The target is the extradiol ring-cleavage dioxygenase LigAB LigA subunit domain-containing protein from Polyangiaceae, possibly a single domain of it.

Target sequence: MTKPIPSARLIEFLDRVDDREFTKRFHSTPSAVLKEYGLSKTEGTAIADAEYFKGSSRAEQENALRKMFTQVGLDPDEHAALLKKLADNYDPAW

Starting nanobody, numbered sequentially along the chain rather than by an antibody scheme: DVQLQASGGGSVQAGGSLRLSCVASQNVSSIFIMGWYRQVPGSQRERVALIMQDLPYYAGSVEGRFTISRDNAKNSIYLQMNNLKPEDSAVYYCRALKGRNYWGQGTQVTVSS

The two are predicted to dock like this:
Amino acid sequence: MTKPIPSARLIEFLDRVDDREFTKRFHSTPSAVLKEYGLSKTEGTAIADAEYFKGSSRAEQENALRKMFTQVGLDPDEHAALLKKLADNYDPAW
Amino acid sequence: DVQLQASGGGSVQAGGSLRLSCVASQNVSSIFIMGWYRQVPGSQRERVALIMQDLPYYAGSVEGRFTISRDNAKNSIYLQMNNLKPEDSAVYYCRALKGRNYWGQGTQVTVSS
Repeated sequence: MTKPIPSARLIEFLDRVDDREFTKRFHSTPSAVLKEYGLSKTEGTAIADAEYFKGSSRAEQENALRKMFTQVGLDPDEHAALLKKLADNYDPAW
Repeated sequence: DVQLQASGGGSVQAGGSLRLSCVASQNVSSIFIMGWYRQVPGSQRERVALIMQDLPYYAGSVEGRFTISRDNAKNSIYLQMNNLKPEDSAVYYCRALKGRNYWGQGTQVTVSS
């Protein structure tokens, strides 16, 4: 199997994790936001799976995020800053 | 807090069907993710199905056989399980993510060969 190619706006979507109005909109209307960013079904699945670890230990959250990155074709080591940003903002906001 | 009540488990022969129900104490339309997980003794809970608004997601082992759905009028989600196999035997738990994860009490599914 070839390595998946991330959707054009995937990194932009993930990088908005600290935008409170955006994350609120995503959690209210997730299908519309995923469509707006043109994310694939594979990417939606990976994002939803990573959310299972919300509220778990930091190590478990980081492992889930590394798995998500690999599933969508992002090298976790090349994108370590983004991964850290996501893990730092994994706390429930609502 | 979200309170969840799961029901619909039981015993069935392989090839049979069951429908699980999970009733929430809040409007399910206000809950970001709901879903079904299962656990056999000695193992961690594993995802069976999730629904994020109207977007369903399935474990590969159940895709094509199980269907998750949401009924906003009844504040419920369902898991329709068709073509059941002995390896589907487990305690099934309902999950809701609204700020934090909430879990229902399990309902036992037993599939005999």

All structures and outcomes here are computational predictions of the binding interface, not measurements.

## Variant 1: CDR3

Against the starting design, the variant with Arg95 to Ala, Leu97 to Val and Asn101 to Leu is predicted to bind more weakly. In the starting binder, Arg95 hydrogen-bonds to the backbone of target Glu51 and rests against target Tyr52. Binder Leu97 lies against target Lys54, whose backbone hydrogen-bonds to binder Asn101. Neither Ala nor Leu can make a side-chain hydrogen bond, and Val has a shorter reach, which together may explain why the variant has no reliable predicted pose. The starting design remains the running best.

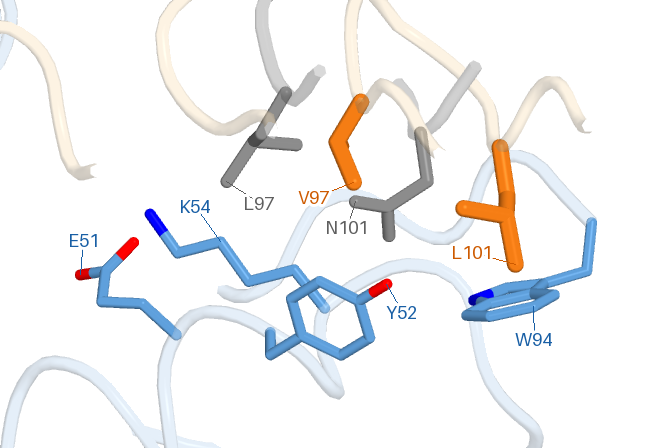
Asn101 to Leu and Leu97 to Val, with old side chains in gray, new ones in orange, and target Glu51, Tyr52, Lys54 and Trp94 in blue. Dashes in these pictures mark polar contacts in a single prediction; the description keeps to bonds found in a majority of the models.

## Variant 2: CDR2 and CDR3

With Leu55 to Asp and Arg95 to Gln, affinity for the target will probably decrease. Binder Leu55 touches target Ser31, and Asp replaces that nonpolar side chain with a charge. Gln95 is shorter than Arg and may not reach target Glu51 and Tyr52. The complex cannot be modelled with confidence, and either mutation could be responsible. Neither is kept.

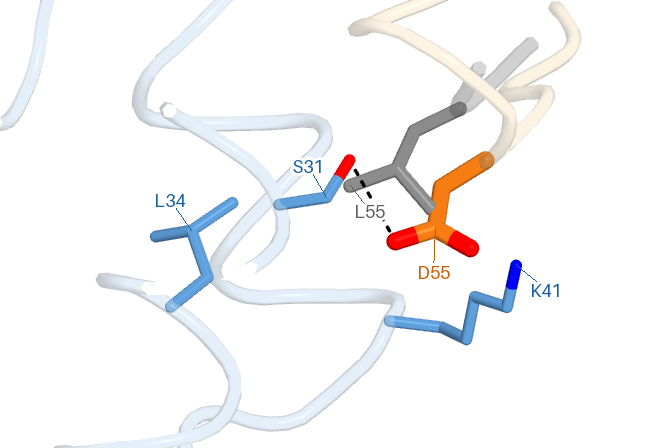
Leu55 to Asp, with target Ser31, Leu34 and Lys41.

## Variant 3: CDR2 and CDR3

The variant with Gln53 to Glu and Arg95 to Tyr is predicted to be a better binder than the running best. Binder Glu53 keeps the contact with target Pro30 and the hydrogen bond to the backbone of target Ser31. It loses the bond to the Ser31 side chain, but now also lies against that residue and target Thr29. Binder Tyr95 gives up the hydrogen bond to target Glu51 while staying against target Tyr52. An aromatic ring may suit that neighbor, although the two mutations are not tested separately. Both are carried forward.

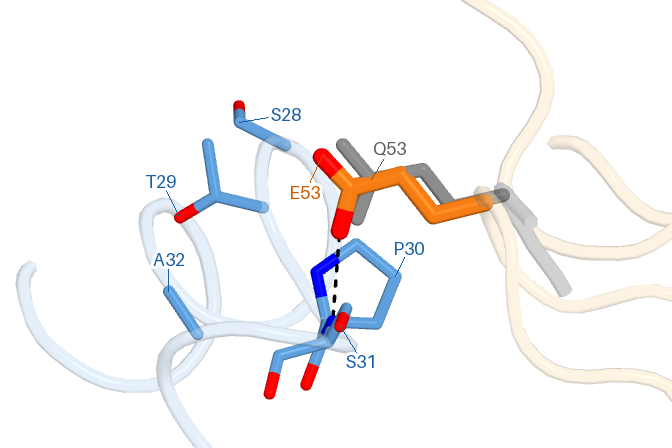
Gln53 to Glu, with target Thr29, Pro30, Ser31 and their neighbors.

## Variant 4: CDR1, CDR2 and CDR3

Compared with the running best, Ser30 to Thr, Pro56 to Thr and Leu97 to Ile produce tighter predicted binding. The local contacts do not explain the gain. Binder position 30 has no lasting contact with the target, position 56 still only grazes target Lys41, and Ile97 sits against target Glu51, as Leu97 does in the running best. Elsewhere, binder Tyr57 gains contact with target Lys41 and binder Met52 leaves target Ala48, suggesting a small adjustment of CDR2. All three mutations join the running best.

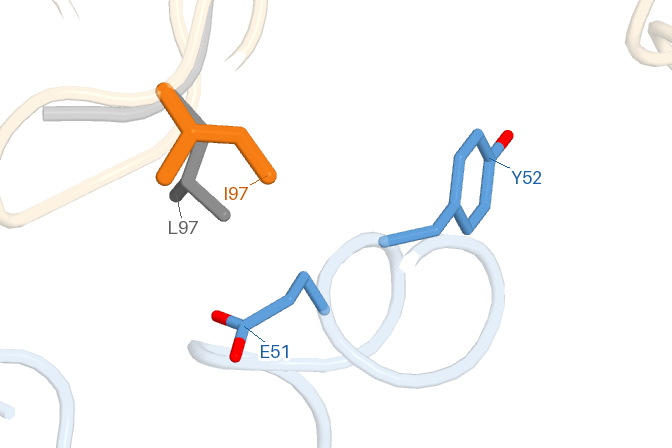
Leu97 to Ile, with target Glu51 and Tyr52.

## Variant 5: CDR1 and CDR3

For the variant with Phe32 to Asp and Arg100 to Ser, the predicted strength of binding shrinks sharply. The ring of binder Phe32 lies among target Phe26, His27, Pro30 and Glu51, whereas binder Arg100 has no consistent partner. Asp removes the ring and puts a negative charge near nonpolar side chains and another acid, making it the likelier cause. No dependable pose emerges, and both mutations are dropped.

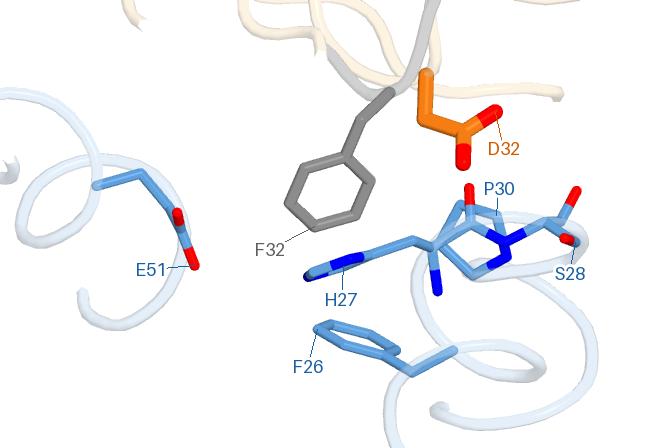
Phe32 to Asp, laid onto the earlier design's pose, with target Phe26, His27, Pro30 and Glu51.

## Variant 6: CDR1

The Phe32 to Ser variant is predicted to bind far more weakly than the running best. Its placement on the target is again uncertain. Because Ser is uncharged and is the only mutation, losing the ring that touches target Phe26, His27, Pro30 and Glu51 appears sufficient to undermine the interface. Binder Phe32 is retained.

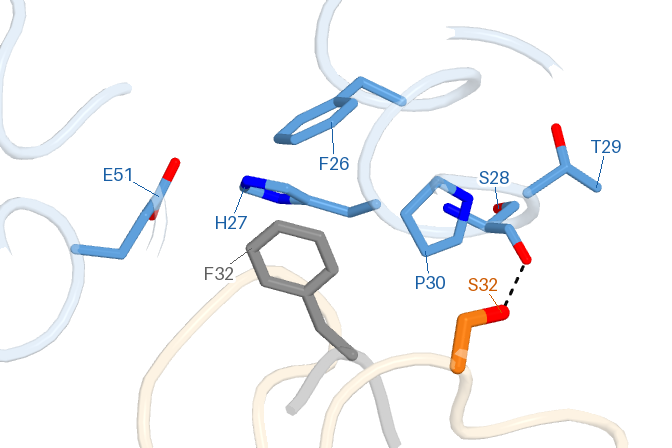
Phe32 to Ser, with target Phe26, His27, Pro30 and Glu51.

## Variant 7: CDR2

With Tyr57 to Asp, affinity for the target will probably increase greatly. Binder Tyr57 lies across target Lys41, Gly44 and Thr45 on a helix. Asp57 keeps the Lys41 contact and hydrogen-bonds to Thr45, and its negative charge should suit the nearby lysine.

The pose also shifts. Binder Phe32 leaves target His27, Pro30 and Glu51 and settles against target Phe13, Leu34 and Ile47, while still touching Phe26. A plausible reading is that removing the bulky Tyr lets the nanobody reseat, placing Phe32 in a much more hydrophobic pocket. This variant becomes the running best.

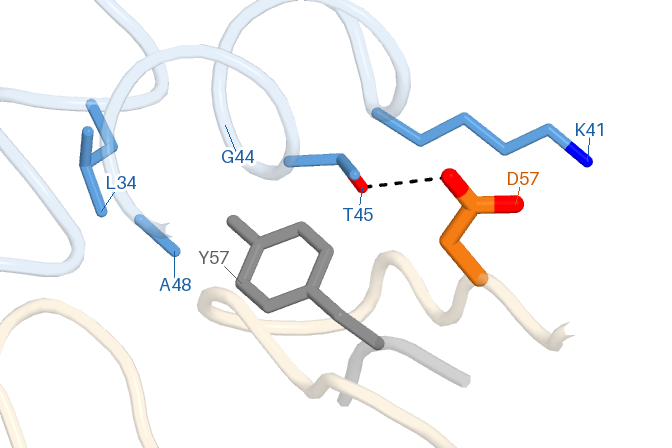
Tyr57 to Asp, with target Leu34, Lys41, Gly44, Thr45 and Ala48.

## Variant 8: CDR1

The Ile33 to Leu variant is predicted to be a much worse binder than the running best. Binder Ile33 fits against target Gly44 and Ala48, small residues that allow a close approach to the helix. Leu has the same size but branches farther from the backbone, and the variant yields no trustworthy pose. Shape therefore seems to matter here as well as hydrophobicity, and Ile33 stays.

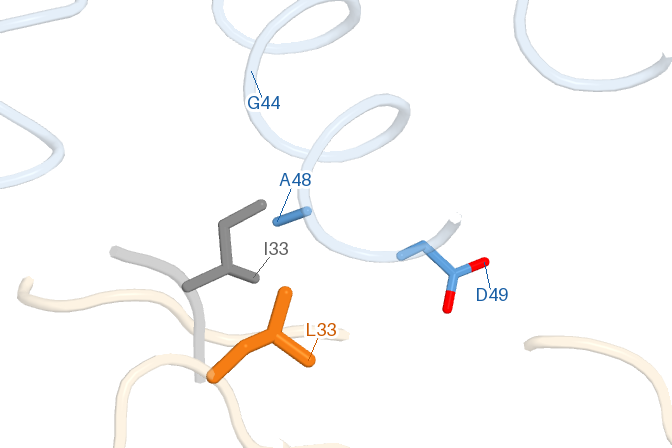
Ile33 to Leu, with target Gly44, Ala48 and Asp49.

## Variant 9: CDR1, CDR2 and CDR3

Relative to the running best, Ser29 to Glu, Asp57 to Glu and Gly99 to Pro produce much looser predicted binding. Binder Ser29 only brushes target Pro30, and binder Gly99 lightly touches target His27, Glu51, Asp91, Pro92 and Trp94. Pro would crowd that space and restrict the CDR3 backbone, while the longer Glu57 may misplace the hydrogen bond to target Thr45. The pose is unresolved and the effects cannot be separated. None of the mutations is kept.

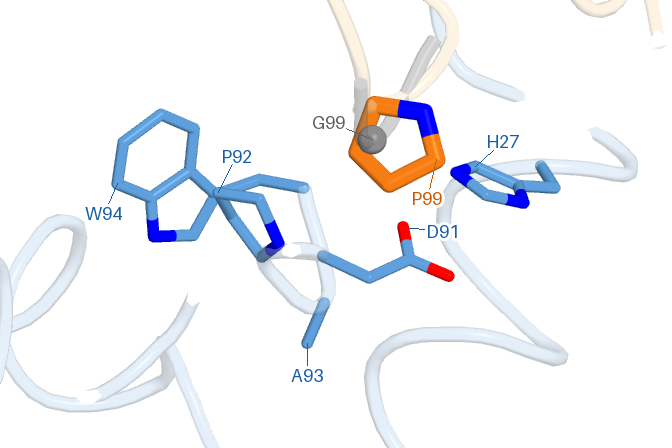
Gly99 to Pro, laid onto the earlier design's pose, with target His27, Asp91, Pro92 and Trp94.

## Variant 10: CDR2

For the Thr56 to Asn variant, the predicted strength of binding stays about the same. Both binder side chains are small and polar, and both make only glancing contact with target Lys41, which is consistent with a peripheral position. The running best keeps Thr56.

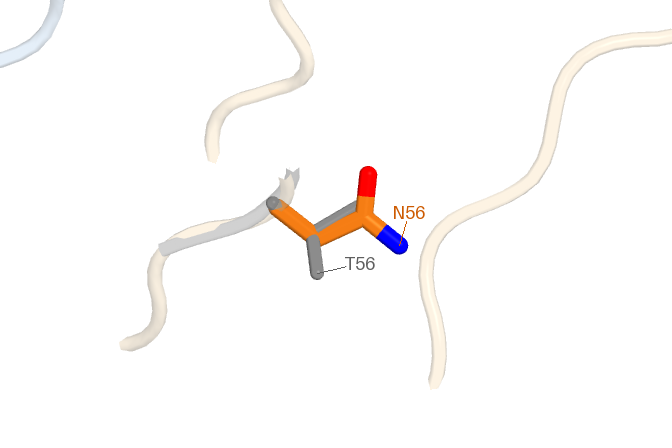
Thr56 to Asn, with no target residue close enough to be drawn.

## Variant 11: CDR2

The variant with Met52 to Val and Asp57 to Glu is predicted to bind far more weakly than the running best. Binder Met52 now reaches target Leu34, Leu39 and Gly44, a nonpolar patch that the shorter Val may fail to fill. Glu57 preserves the charge near target Lys41 but lengthens the side chain that bonds to target Thr45. Either could explain why no convincing pose is found, and both are discarded.

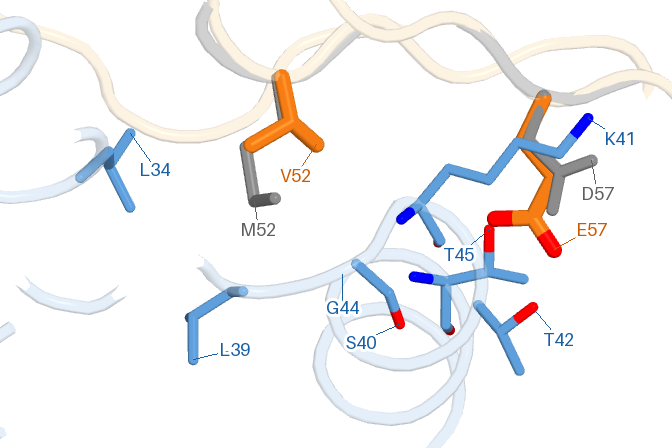
Met52 to Val and Asp57 to Glu, laid onto the earlier design's pose, with target Leu34, Leu39, Lys41, Gly44 and Thr45.

## Variant 12: CDR3

With Gly99 to Leu, affinity for the target will probably decrease steeply. Binder Gly99 sits close to target His27, Glu51 and the loop bearing Asp91, Pro92 and Trp94, but Leu99 holds no steady contact at all. The pose shifts, and binder Phe32 withdraws from target Phe13, Leu34 and Ile47 to its former place by His27, Pro30 and Glu51. The pocket-filling pose apparently needs either the small size of Gly or its backbone freedom. Gly99 is retained.

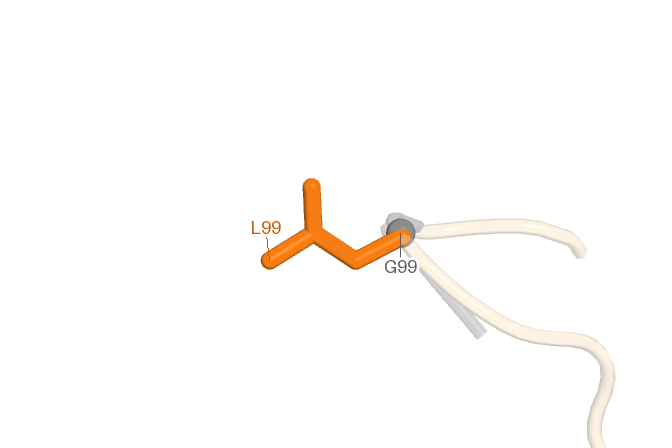
Gly99 to Leu, with the old binder laid onto the new pose and no target residue close enough to be drawn.

## Variant 13: CDR1

The Phe32 to Gln variant is predicted to be a far worse binder than the running best. Binder Phe32 is now surrounded by target Phe13, Phe26, Leu34, Ile47 and Trp94. A polar amide would find few hydrogen-bond partners there and cannot reproduce the ring's broad nonpolar surface. The variant cannot be placed reliably and is not kept.

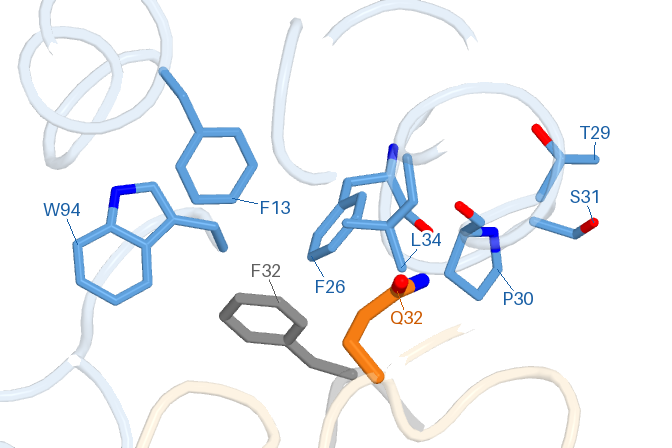
Phe32 to Gln, laid onto the earlier design's pose, with target Phe13, Phe26, Leu34 and Trp94.

## Variant 14: CDR2 and CDR3

Compared with the running best, Leu55 to Gly, Thr56 to Val and Gly99 to Leu produce much looser predicted binding. Gly55 removes the binder side chain that rests on target Ser40 and Lys41, and Val56 alters a marginal contact with Lys41. The resulting pose is uncertain. Since Gly99 to Leu causes a large predicted loss by itself, this variant says little about the other two mutations. All three are dropped.

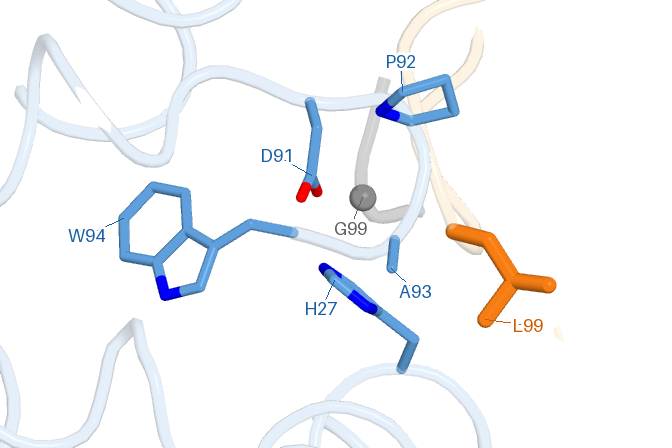
Gly99 to Leu, with target His27, Asp91, Pro92 and Trp94.

## Variant 15: CDR1 and CDR3

For the variant with Ile31 to Leu and Asn101 to Pro, the predicted strength of binding falls sharply. Binder position 31 loses its faint contact with target Pro30. Binder Asn101 hydrogen-bonds to the backbone of target Glu51, whereas Pro101 cannot donate such a bond and instead touches target Lys54. As the pose shifts, binder Phe32 leaves the pocket for target His27 and Pro30. A new hydrogen bond from binder Arg45 to target Tyr52 does not appear to compensate, and neither mutation is kept.

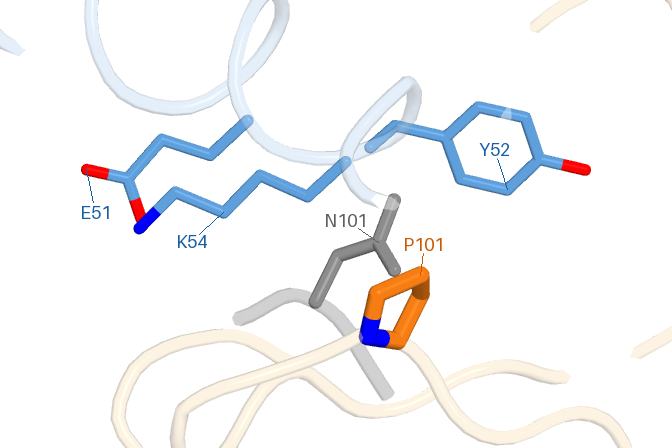
Asn101 to Pro, with target Glu51, Tyr52 and Lys54.

## Variant 16: CDR1, CDR2 and CDR3

The variant with Phe32 to Trp, Glu53 to His and Gly99 to Val is predicted to bind far more weakly than the running best. Trp32 is aromatic but may be too large for the pocket. His53 replaces a binder side chain that hydrogen-bonds to target Ser31 and touches target Leu34, and Val99 adds bulk where Leu is poorly tolerated. No confident model results, and the loss cannot be assigned to one mutation. The running best is unchanged.

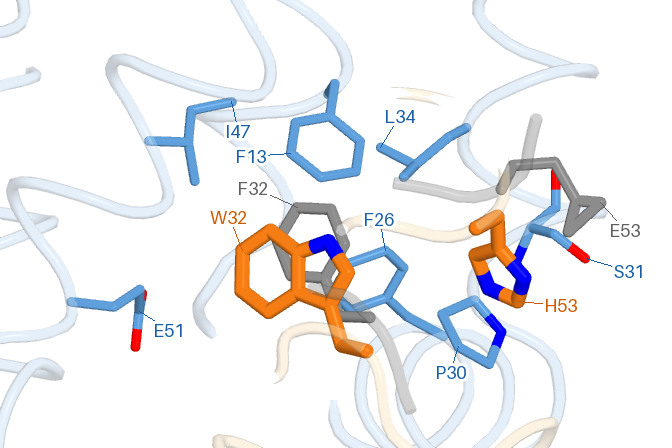
Phe32 to Trp and Glu53 to His, with target Phe13, Phe26, Ser31, Leu34 and Ile47.

## Variant 17: CDR1

With Phe32 to Leu, affinity for the target will probably decrease greatly. Leu keeps this binder position hydrophobic, yet the variant has no well-defined pose. The pocket formed by target Phe13, Phe26, Leu34, Ile47 and Trp94 seems to need the size and flat shape of a phenyl ring. Phe32 stays.

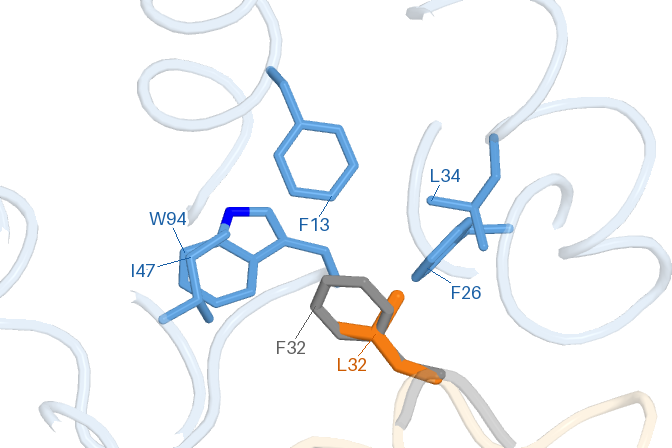
Phe32 to Leu, laid onto the earlier design's pose, with target Phe13, Phe26, Leu34, Ile47 and Trp94.

## Variant 18: CDR2

The variant with Glu53 to Gly and Asp57 to Tyr is predicted to be a much worse binder than the running best. Binder Gly53 loses the hydrogen bond to target Ser31 and the contact with Leu34, only skimming Pro30 and Ser31. Binder Tyr57 again covers target Lys41, Gly44 and Thr45, without the hydrogen bond. The pose shifts and binder Phe32 returns to target His27, Pro30 and Glu51. This mirrors variant 7 and points to position 57, although Gly53 may contribute. Both mutations are discarded.

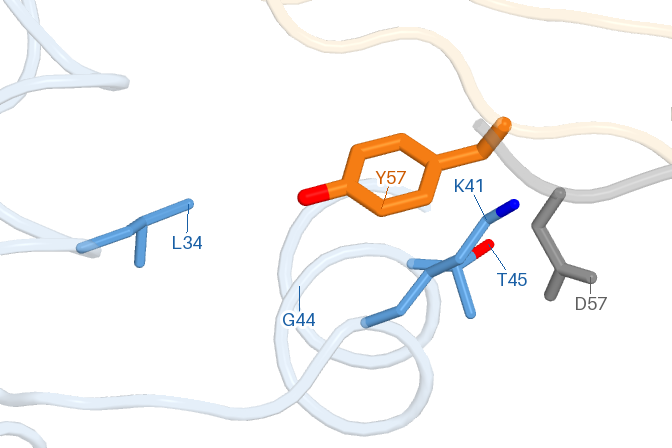
Asp57 to Tyr, with target Leu34, Lys41, Gly44 and Thr45.

## Variant 19: CDR2

Relative to the running best, Leu50 to Phe produces much looser predicted binding. Binder Phe50 keeps the contacts of Leu with target Thr45 and Ala48 and adds one with Asp49. However, the pose shifts, and binder Phe32 again trades target Phe13, Leu34 and Ile47 for His27, Pro30 and Glu51. The larger side chain may hold the nanobody away from the helix, gaining a local contact at the expense of the pocket. Leu50 is retained.

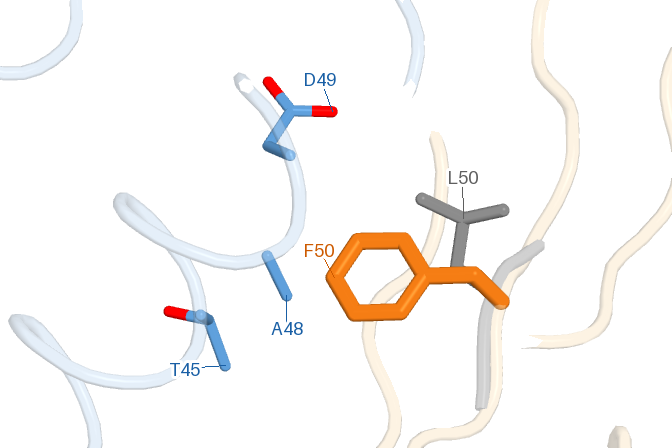
Leu50 to Phe, with the old binder laid onto the new pose, beside target Thr45, Ala48 and Asp49.

## The final design and the target's preferences

The best design overall is variant 7, which carries Ser30 to Thr, Gln53 to Glu, Pro56 to Thr, Tyr57 to Asp, Arg95 to Tyr and Leu97 to Ile. It is predicted to bind far more tightly than the starting design, with a confidently modelled interface.

Final sequence: DVQLQASGGGSVQAGGSLRLSCVASQNVSTIFIMGWYRQVPGSQRERVALIMEDLTDYAGSVEGRFTISRDNAKNSIYLQMNNLKPEDSAVYYCYAIKGRNYWGQGTQVTVSS

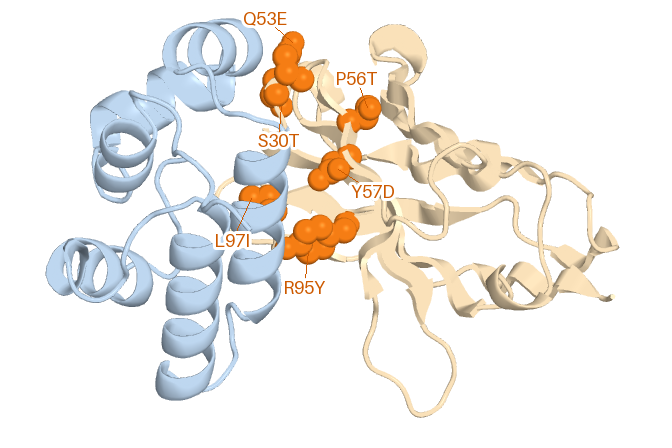
The whole final complex, with the target in pale blue, the binder in pale orange and the side chains that differ from the start as orange spheres.

Above all, the predictions favor Phe at binder position 32, seated among target Phe13, Phe26, Leu34, Ile47 and Trp94. They also favor a close fit to the target helix running from Lys41 to Tyr52: a short, acidic Asp57 at Lys41 and Thr45, a beta-branched Ile33 at Gly44 and Ala48, and a medium-sized Leu50 at Thr45 and Ala48. In CDR3 they favor Gly99, beside the target loop bearing Trp94.

Other binder positions support the modelled interface, though no variant isolates them. Nonpolar Met52 and Leu55 cover the target from Leu34 to Lys41, and Glu53 hydrogen-bonds to target Ser31. Tyr95 bonds to the backbone of target Ala48 and Tyr52, Asn101 to that of target Glu51, and the Arg100 backbone to target Asp91. In the binder framework, Arg47 forms a salt bridge with target Asp49, while Tyr37, Arg45 and Trp103 surround target Tyr52. Binder position 56 accepts either Thr or Asn.

The predictions disfavor replacing Phe32, swapping Ile33 for Leu, and adding bulk at binder positions 50, 57 or 99. An extra contact elsewhere is not expected to pay if it draws Phe32 out of its hydrophobic pocket.